Client: The target is archaeal elongation factor 1-beta: MATVGVIIQVVPGSPDADFDKISEECSKLIKAFAETERVDVKLEPMAFGLKAIKLLFLMEEEKGDLEPLEEQLKKVEGVQNAETIDVRRTIG

The starting binder is a nanobody, numbered sequentially along its chain: QVQLQESGGGLVQAGGSLRLSCAASGSVSDIYEMGWYRQAPGKQREFVAISFGSILDYAGSVKGRFTISRDNAKNTVYLQMNSLEPEDTAVYYCNVLTSRGDYWGQGTQVTVSA

Structure prediction before any mutation:
Amino acid sequence: MATVGVIIQVVPGSPDADFDKISEECSKLIKAFAETERVDVKLEPMAFGLKAIKLLFLMEEEKGDLEPLEEQLKKVEGVQNAETIDVRRTIG
Amino acid sequence: QVQLQESGGGLVQAGGSLRLSCAASGSVSDIYEMGWYRQAPGKQREFVAISFGSILDYAGSVKGRFTISRDNAKNTVYLQMNSLEPEDTAVYYCNVLTSRGDYWGQGTQVTVSA
């Protein structure tokens, strides 16, 4: 079974968003979906004072499509968008 | 462009240890992943270890013997290889993933004699 590395970008709707709270809530959803205890969080500047939240985690490839997870993340308060920007195998 | 400098390979007796290093330079501001792969003669390249952000993972054949670590200030990844076996003989490749793509080192030879 292959393990995949996943990067999801979450874009809050405002530069005044509570990035820590958004990151915490998104991480909880990812941990439940991917059945992992570890999610790494990186904040990256965007244009106009906004910041993107990059969420990095490993999961087993057999857990299927990430679209349901993306939809859950979009429902987190303060989130404007959630998009998978990279998926790669760690064992090939 | 990202440039990778691998070092630390060589010849070692079974049971011995080596530490590999791979330093990334150039356009390195957004490194997501640093890792190690290896290729033995006549075999396909295989995964050894990865640091994906702060998350670490290993191939089953090296768990407990190899340790990956990372110095983000130097953009350098290390592979501490202990209890080496002849089956660990291979060219070891550094791999780095950035926001702009994958980069691979030229490889460093590790040879484990019986």

Consultant: Every structure and outcome here is an in silico prediction of binding rather than a measurement.

Client: What does p.Ile55Pro do in the binder's CDR2?

Consultant: Predicted binding is weaker. Ile55 rests against target Arg38, Phe57 and Leu58, whereas the variant has no reliable placement. Proline probably gives up that packing and constrains the loop's backbone.

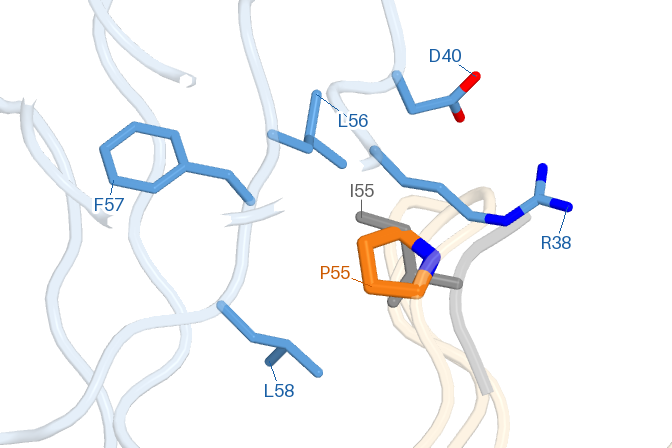
The p.Ile55Pro site near target Arg38, Phe57 and Leu58, with the old side chain gray, the new one orange and target residues blue. Dashes in these pictures mark polar contacts in a single prediction; the text follows the consensus of the predictions, so the two can differ.

Client: And p.Tyr32Ile + p.Asn95Val, in CDR1 and CDR3?

Consultant: The pair scores below the incumbent, still the starting design. Tyr32 touches target Ile7 and hydrogen-bonds to target Glu44 and Lys54, while Asn95 grazes target Arg88. Neither replacement side chain can hydrogen-bond, which may be why the fit becomes uncertain.

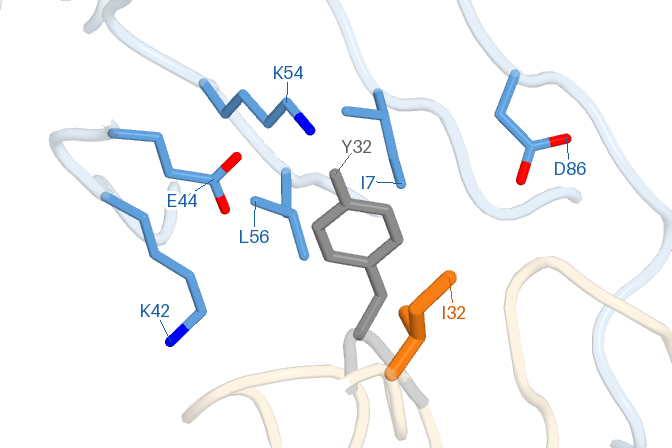
The p.Tyr32Ile site with target Ile7, Glu44 and Lys54.

Client: How about p.Ser29Arg + p.Ile31Asp + p.Ile55Lys + p.Leu97His, across all three loops?

Consultant: The predicted effect is negative, with no convincing complex. Ser29 has no steady partner and Ile31 only brushes target Lys42. Ile55 and Leu97, though, lie against target Arg38 and Arg88 respectively, so lysine could be repelled and histidine could pack differently. No single change can be blamed.

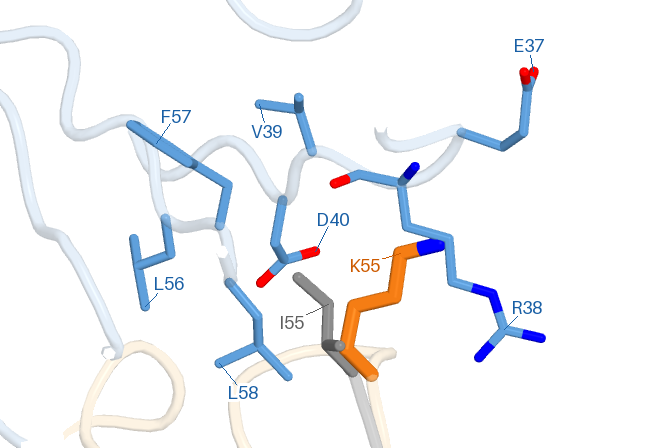
The p.Ile55Lys change laid onto the earlier design's pose, near target Arg38, Asp40 and Leu58.

Client: What about p.Tyr32Phe in CDR1?

Consultant: The calculation disfavors it and cannot place it with confidence. Phenylalanine keeps the ring that meets target Ile7 but lacks the hydroxyl that reaches target Glu44 and Lys54. That suggests the polar tip matters here.

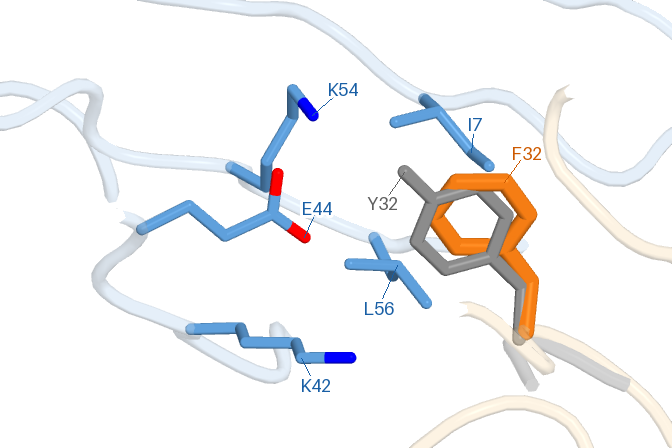
The p.Tyr32Phe change laid onto the earlier design's pose, near target Ile7, Glu44 and Lys54.

Client: What happens with p.Phe52Val in CDR2?

Consultant: It scores about level, so the incumbent stays. Phe52 covers a largely hydrophobic strand surface: target Gly5, Val6, Ile7, Leu56, Phe57 and Leu58. Valine reaches only the leucines. New contacts may compensate, as binder Glu33 meets target Ile7, binder Leu97 meets target Asp86, and binder Asp57 hydrogen-bonds to target Thr90.

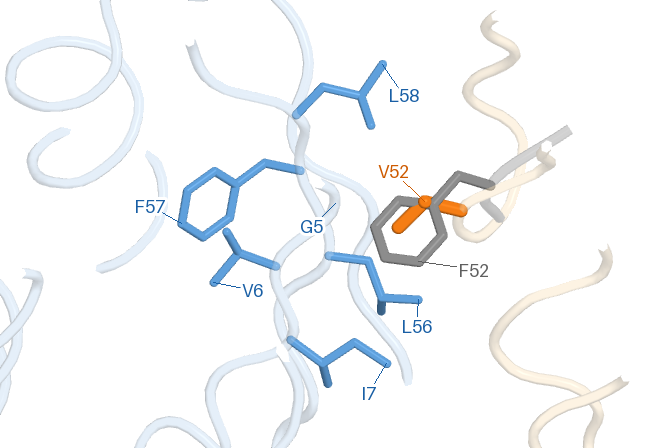
The p.Phe52Val site with target Ile7, Leu56 and Leu58.

Client: And p.Glu33Pro in CDR1?

Consultant: It is predicted to bind more weakly. Glu33 lies against target Arg88 and forms a salt bridge with it, while the variant's position is unresolved. Proline removes the charge but may also distort the loop beside binder Tyr32.

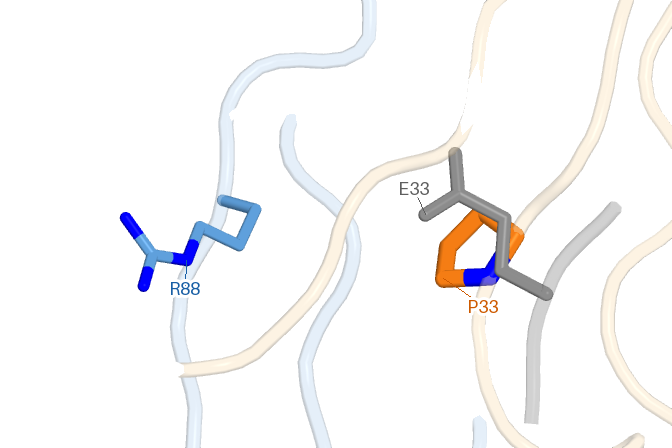
The p.Glu33Pro site with target Arg88.

Client: How does p.Asp57Gly fare in CDR2?

Consultant: Predicted binding is weaker, and no dependable arrangement emerges. Asp57 leans on target Leu58. Glycine has no side chain to offer there and may loosen the backbone too.

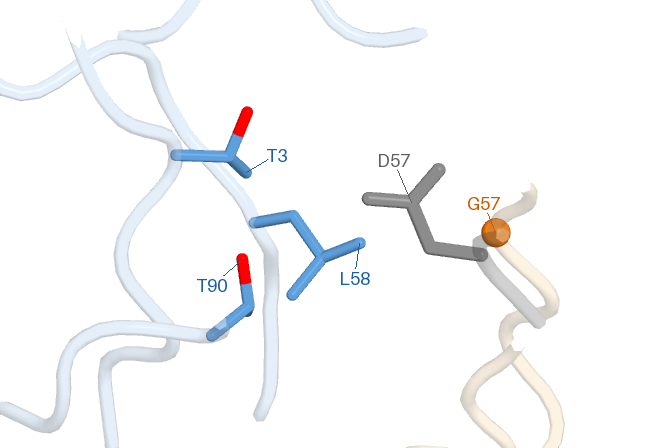
The p.Asp57Gly site with target Thr3, Leu58 and Thr90.

Client: What of p.Glu33Arg + p.Ser54Ala + p.Leu56Glu + p.Asp57Asn, in CDR1 and CDR2?

Consultant: The calculation disfavors the set, leaving its docking uncertain. Arginine would face target Arg88 with a like charge, and alanine lacks the hydroxyl with which Ser54 bonds to target Asp40. Either could hurt. Binder Leu56 only skims target Arg38 and binder Asp57 touches target Leu58, but the effects of replacing them cannot be separated out.

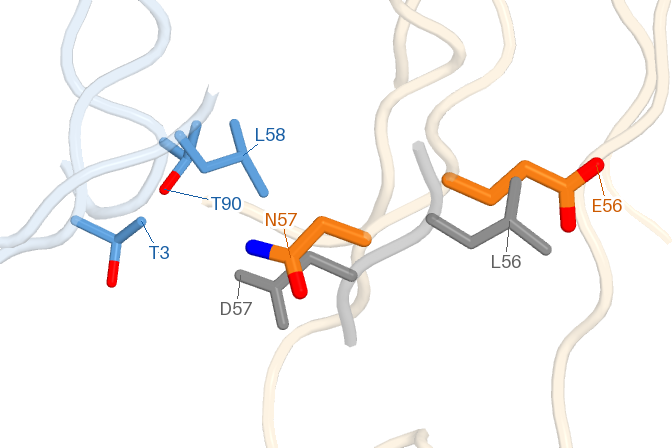
The p.Asp57Asn and p.Leu56Glu sites with target Thr3, Leu58 and Thr90.

Client: And p.Ser54Gly in CDR2?

Consultant: It scores below the incumbent. Ser54 hydrogen-bonds to target Asp40 through both side chain and backbone, whereas the variant finds no clear fit. Losing the hydroxyl, a good partner for a carboxylate, is a likely cause, perhaps along with added flexibility.

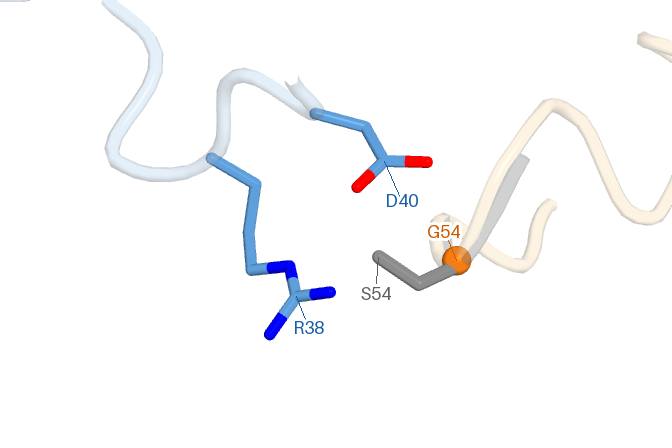
The p.Ser54Gly site with target Arg38 and Asp40.

Client: What comes of p.Asp57Asn + p.Leu97Tyr, in CDR2 and CDR3?

Consultant: Predicted binding is much stronger, and this variant becomes the incumbent. Asn57 keeps the contact with target Leu58 while shedding a charge beside that hydrophobic residue. Tyr97 lies against target Arg88, as leucine does, and adds a hydrogen bond to target Asp86. Both changes make chemical sense, but neither can be credited alone.

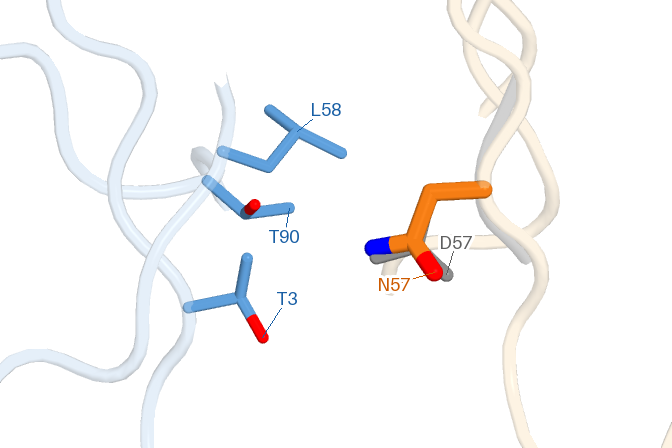
The p.Asp57Asn site with target Thr3, Leu58 and Thr90.

Client: How about p.Tyr32Trp + p.Phe52Leu + p.Gly53Leu + p.Tyr97Gln, spanning the three loops?

Consultant: The predicted effect is strongly negative, without a trustworthy complex. The changes remove the tyrosine hydroxyls that bond to target Lys54 and Asp86 and shrink the residue covering the hydrophobic strands. They also add bulk where Gly53 just brushes target Asp40 and Leu56. Several of these could contribute.

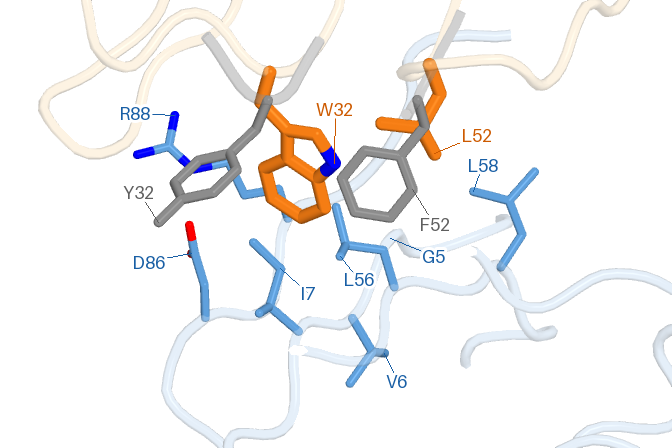
The p.Phe52Leu and p.Tyr32Trp sites with target Ile7, Leu56 and Leu58.

Client: And p.Phe52Tyr in CDR2?

Consultant: The predicted effect is roughly neutral, so Phe52 stays. Tyrosine covers most of the same patch and hydrogen-bonds to the backbone of target Val6, but loses target Ile7. Binder Tyr97 gains packing on target Asp86, while binder Tyr32 loses its bond to target Lys54. The gains and losses seem to cancel.

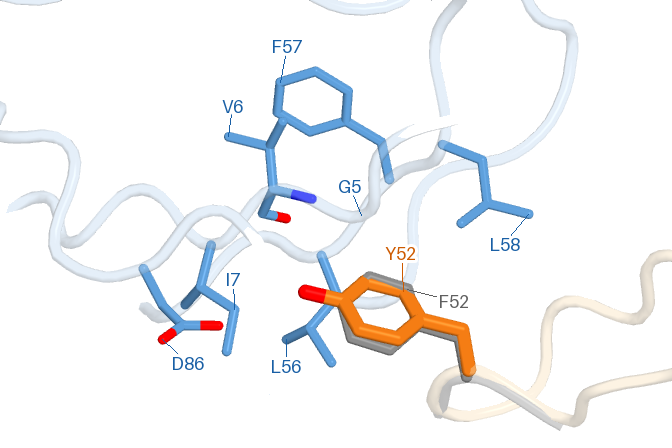
The p.Phe52Tyr site with target Val6, Ile7 and Phe57.

Client: What does p.Glu33Asn do in CDR1?

Consultant: It scores far below the incumbent and has no well-defined placement. The salt bridge to target Arg88 is no longer possible, and a short polar amide may also pack poorly there. This variant cannot tell lost charge from poor fit.

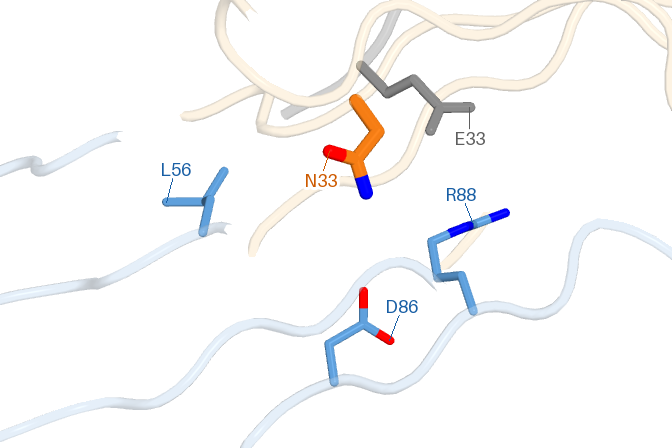
The p.Glu33Asn site with target Leu56, Asp86 and Arg88.

Client: What about p.Phe52Trp in CDR2?

Consultant: It is predicted to bind more tightly and becomes the incumbent. Tryptophan keeps all of phenylalanine's contacts, extends to target Arg88 and Ile91, and hydrogen-bonds to the backbone of target Phe57. Binder Tyr97 also settles against target Asp86. Since valine and tyrosine make little difference, the benefit probably comes from combining wider coverage with a well-placed bond.

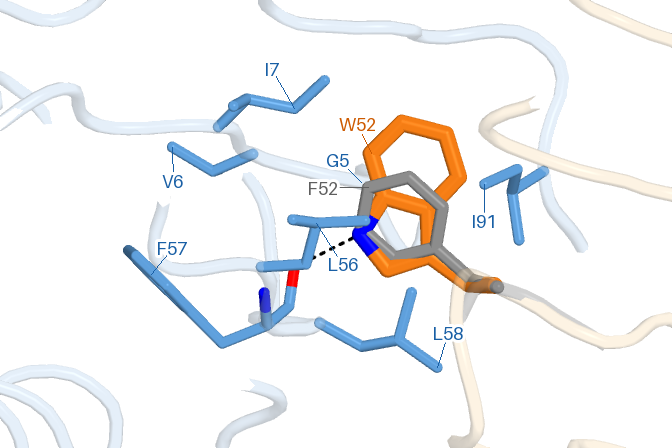
The p.Phe52Trp site with target Ile7, Phe57 and Ile91.

Client: And p.Ile55Phe in the same loop?

Consultant: Predicted binding is much weaker. In the incumbent, Ile55 nestles among target Arg38, Val39, Asp40 and Leu58, but the variant cannot be positioned reliably. Phenylalanine is hydrophobic too, so shape probably matters: its rigid ring may not fit the space.

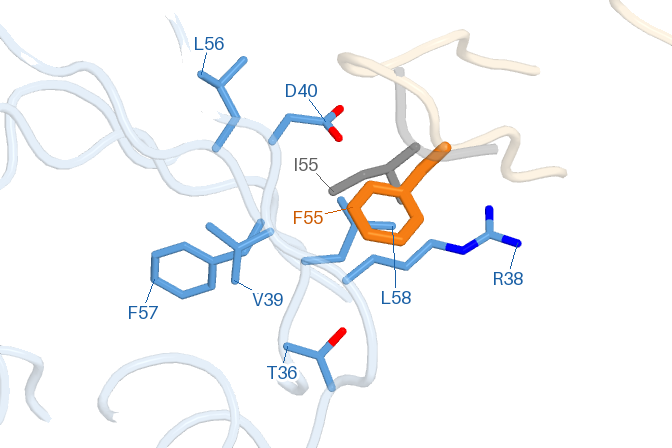
The p.Ile55Phe site with target Arg38, Val39, Asp40 and Leu58.

Client: How does p.Asp30Ser + p.Glu33Leu + p.Ile50Val + p.Arg100Gly fare, across the three loops?

Consultant: The calculation favors it, and all four changes carry forward. Asp30 sits close to the like-charged target Glu44, whereas Ser30 hydrogen-bonds to it, a plausible but unisolated source of the gain. Val50 keeps isoleucine's contact with target Ile91, and position 100 has no steady partner either way. Binder Tyr32 gains target Leu56, and framework Phe47 gains target Ile91.

Leu33 gives up the salt bridge and only grazes target Arg88 and Ile91, so the bridge is dispensable in this combination. The contacts do not explain why leucine is tolerated here when asparagine alone is so costly.

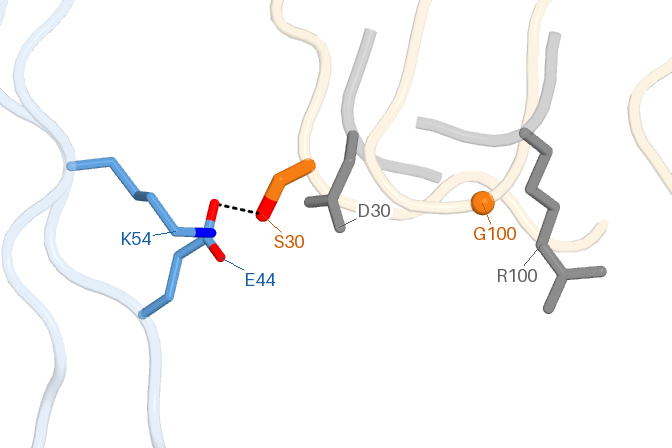
The p.Asp30Ser and p.Arg100Gly sites with target Glu44 and Lys54.

Client: And p.Tyr32Phe + p.Gly53Tyr, in CDR1 and CDR2?

Consultant: The pair is strongly disfavored by the calculation, with no credible docking. Phe32 could still meet target Ile7 and Leu56 but cannot bond to target Lys54. Tyr53 may crowd the spot where glycine lightly touches target Asp40, Lys42 and Leu56. The first change is unfavorable alone in the starting design, so the second's share is unclear.

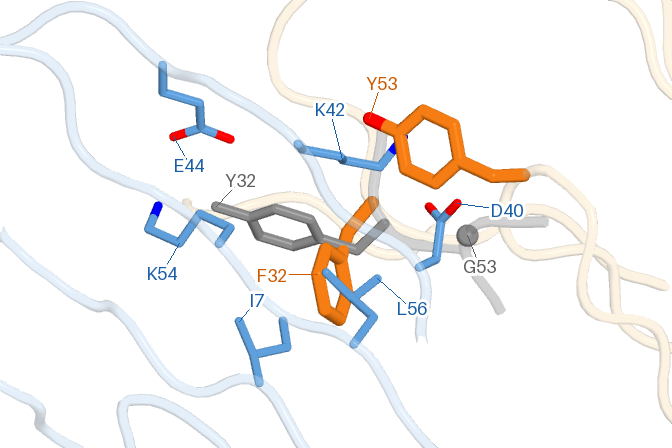
The p.Tyr32Phe and p.Gly53Tyr changes laid onto the earlier design's pose, near target Asp40, Lys42 and Lys54.

Client: Which design comes out best overall?

Consultant: The one carrying p.Asp30Ser + p.Glu33Leu + p.Ile50Val + p.Phe52Trp + p.Asp57Asn + p.Leu97Tyr + p.Arg100Gly. It is predicted to bind far more tightly than the start, with a confidently modelled interface.

Its sequence is: QVQLQESGGGLVQAGGSLRLSCAASGSVSSIYLMGWYRQAPGKQREFVAVSWGSILNYAGSVKGRFTISRDNAKNTVYLQMNSLEPEDTAVYYCNVYTSGGDYWGQGTQVTVSA

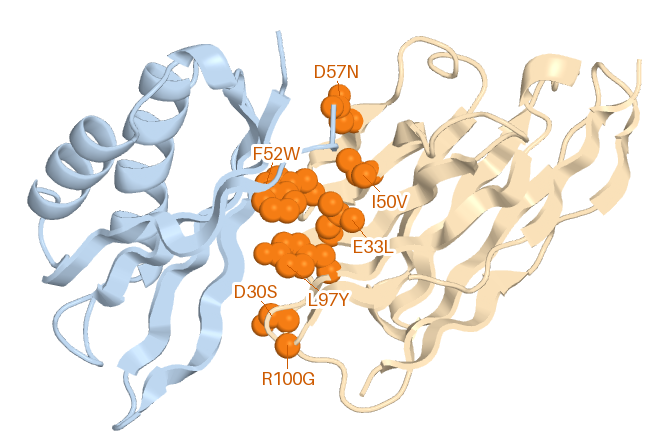
The whole final complex, with the target pale blue, the binder pale orange and side chains that differ from the start as orange spheres.

Client: So what does this target want from a binder?

Consultant: The predictions favor a hydrophobic center with polar partners around it. In the binder, Trp52 covers the target's strands and bonds to their backbone, with branched Ile55 alongside. Position 32 favors tyrosine, whose hydroxyl reaches target Lys54, while Ser54 and Ser30 supply hydroxyls to target Asp40 and Glu44.

Binder Tyr97 bonds to target Asp86 and lies against target Arg88, which also takes a hydrogen bond from binder Asn95 and a salt bridge from binder Asp102. Binder Phe47 and Val50 pack against target Ile91, and binder Tyr37 and Asn57 bond to the backbone of target Thr90 and Ile91 respectively.

The predictions argue against proline or asparagine at binder position 33, proline or phenylalanine at 55, glycine at 54 or 57, and losing the hydroxyl at 32. Less certainly, since the evidence comes from combined changes, they favor keeping position 53 small and avoiding like charges opposite target Glu44 and Arg88.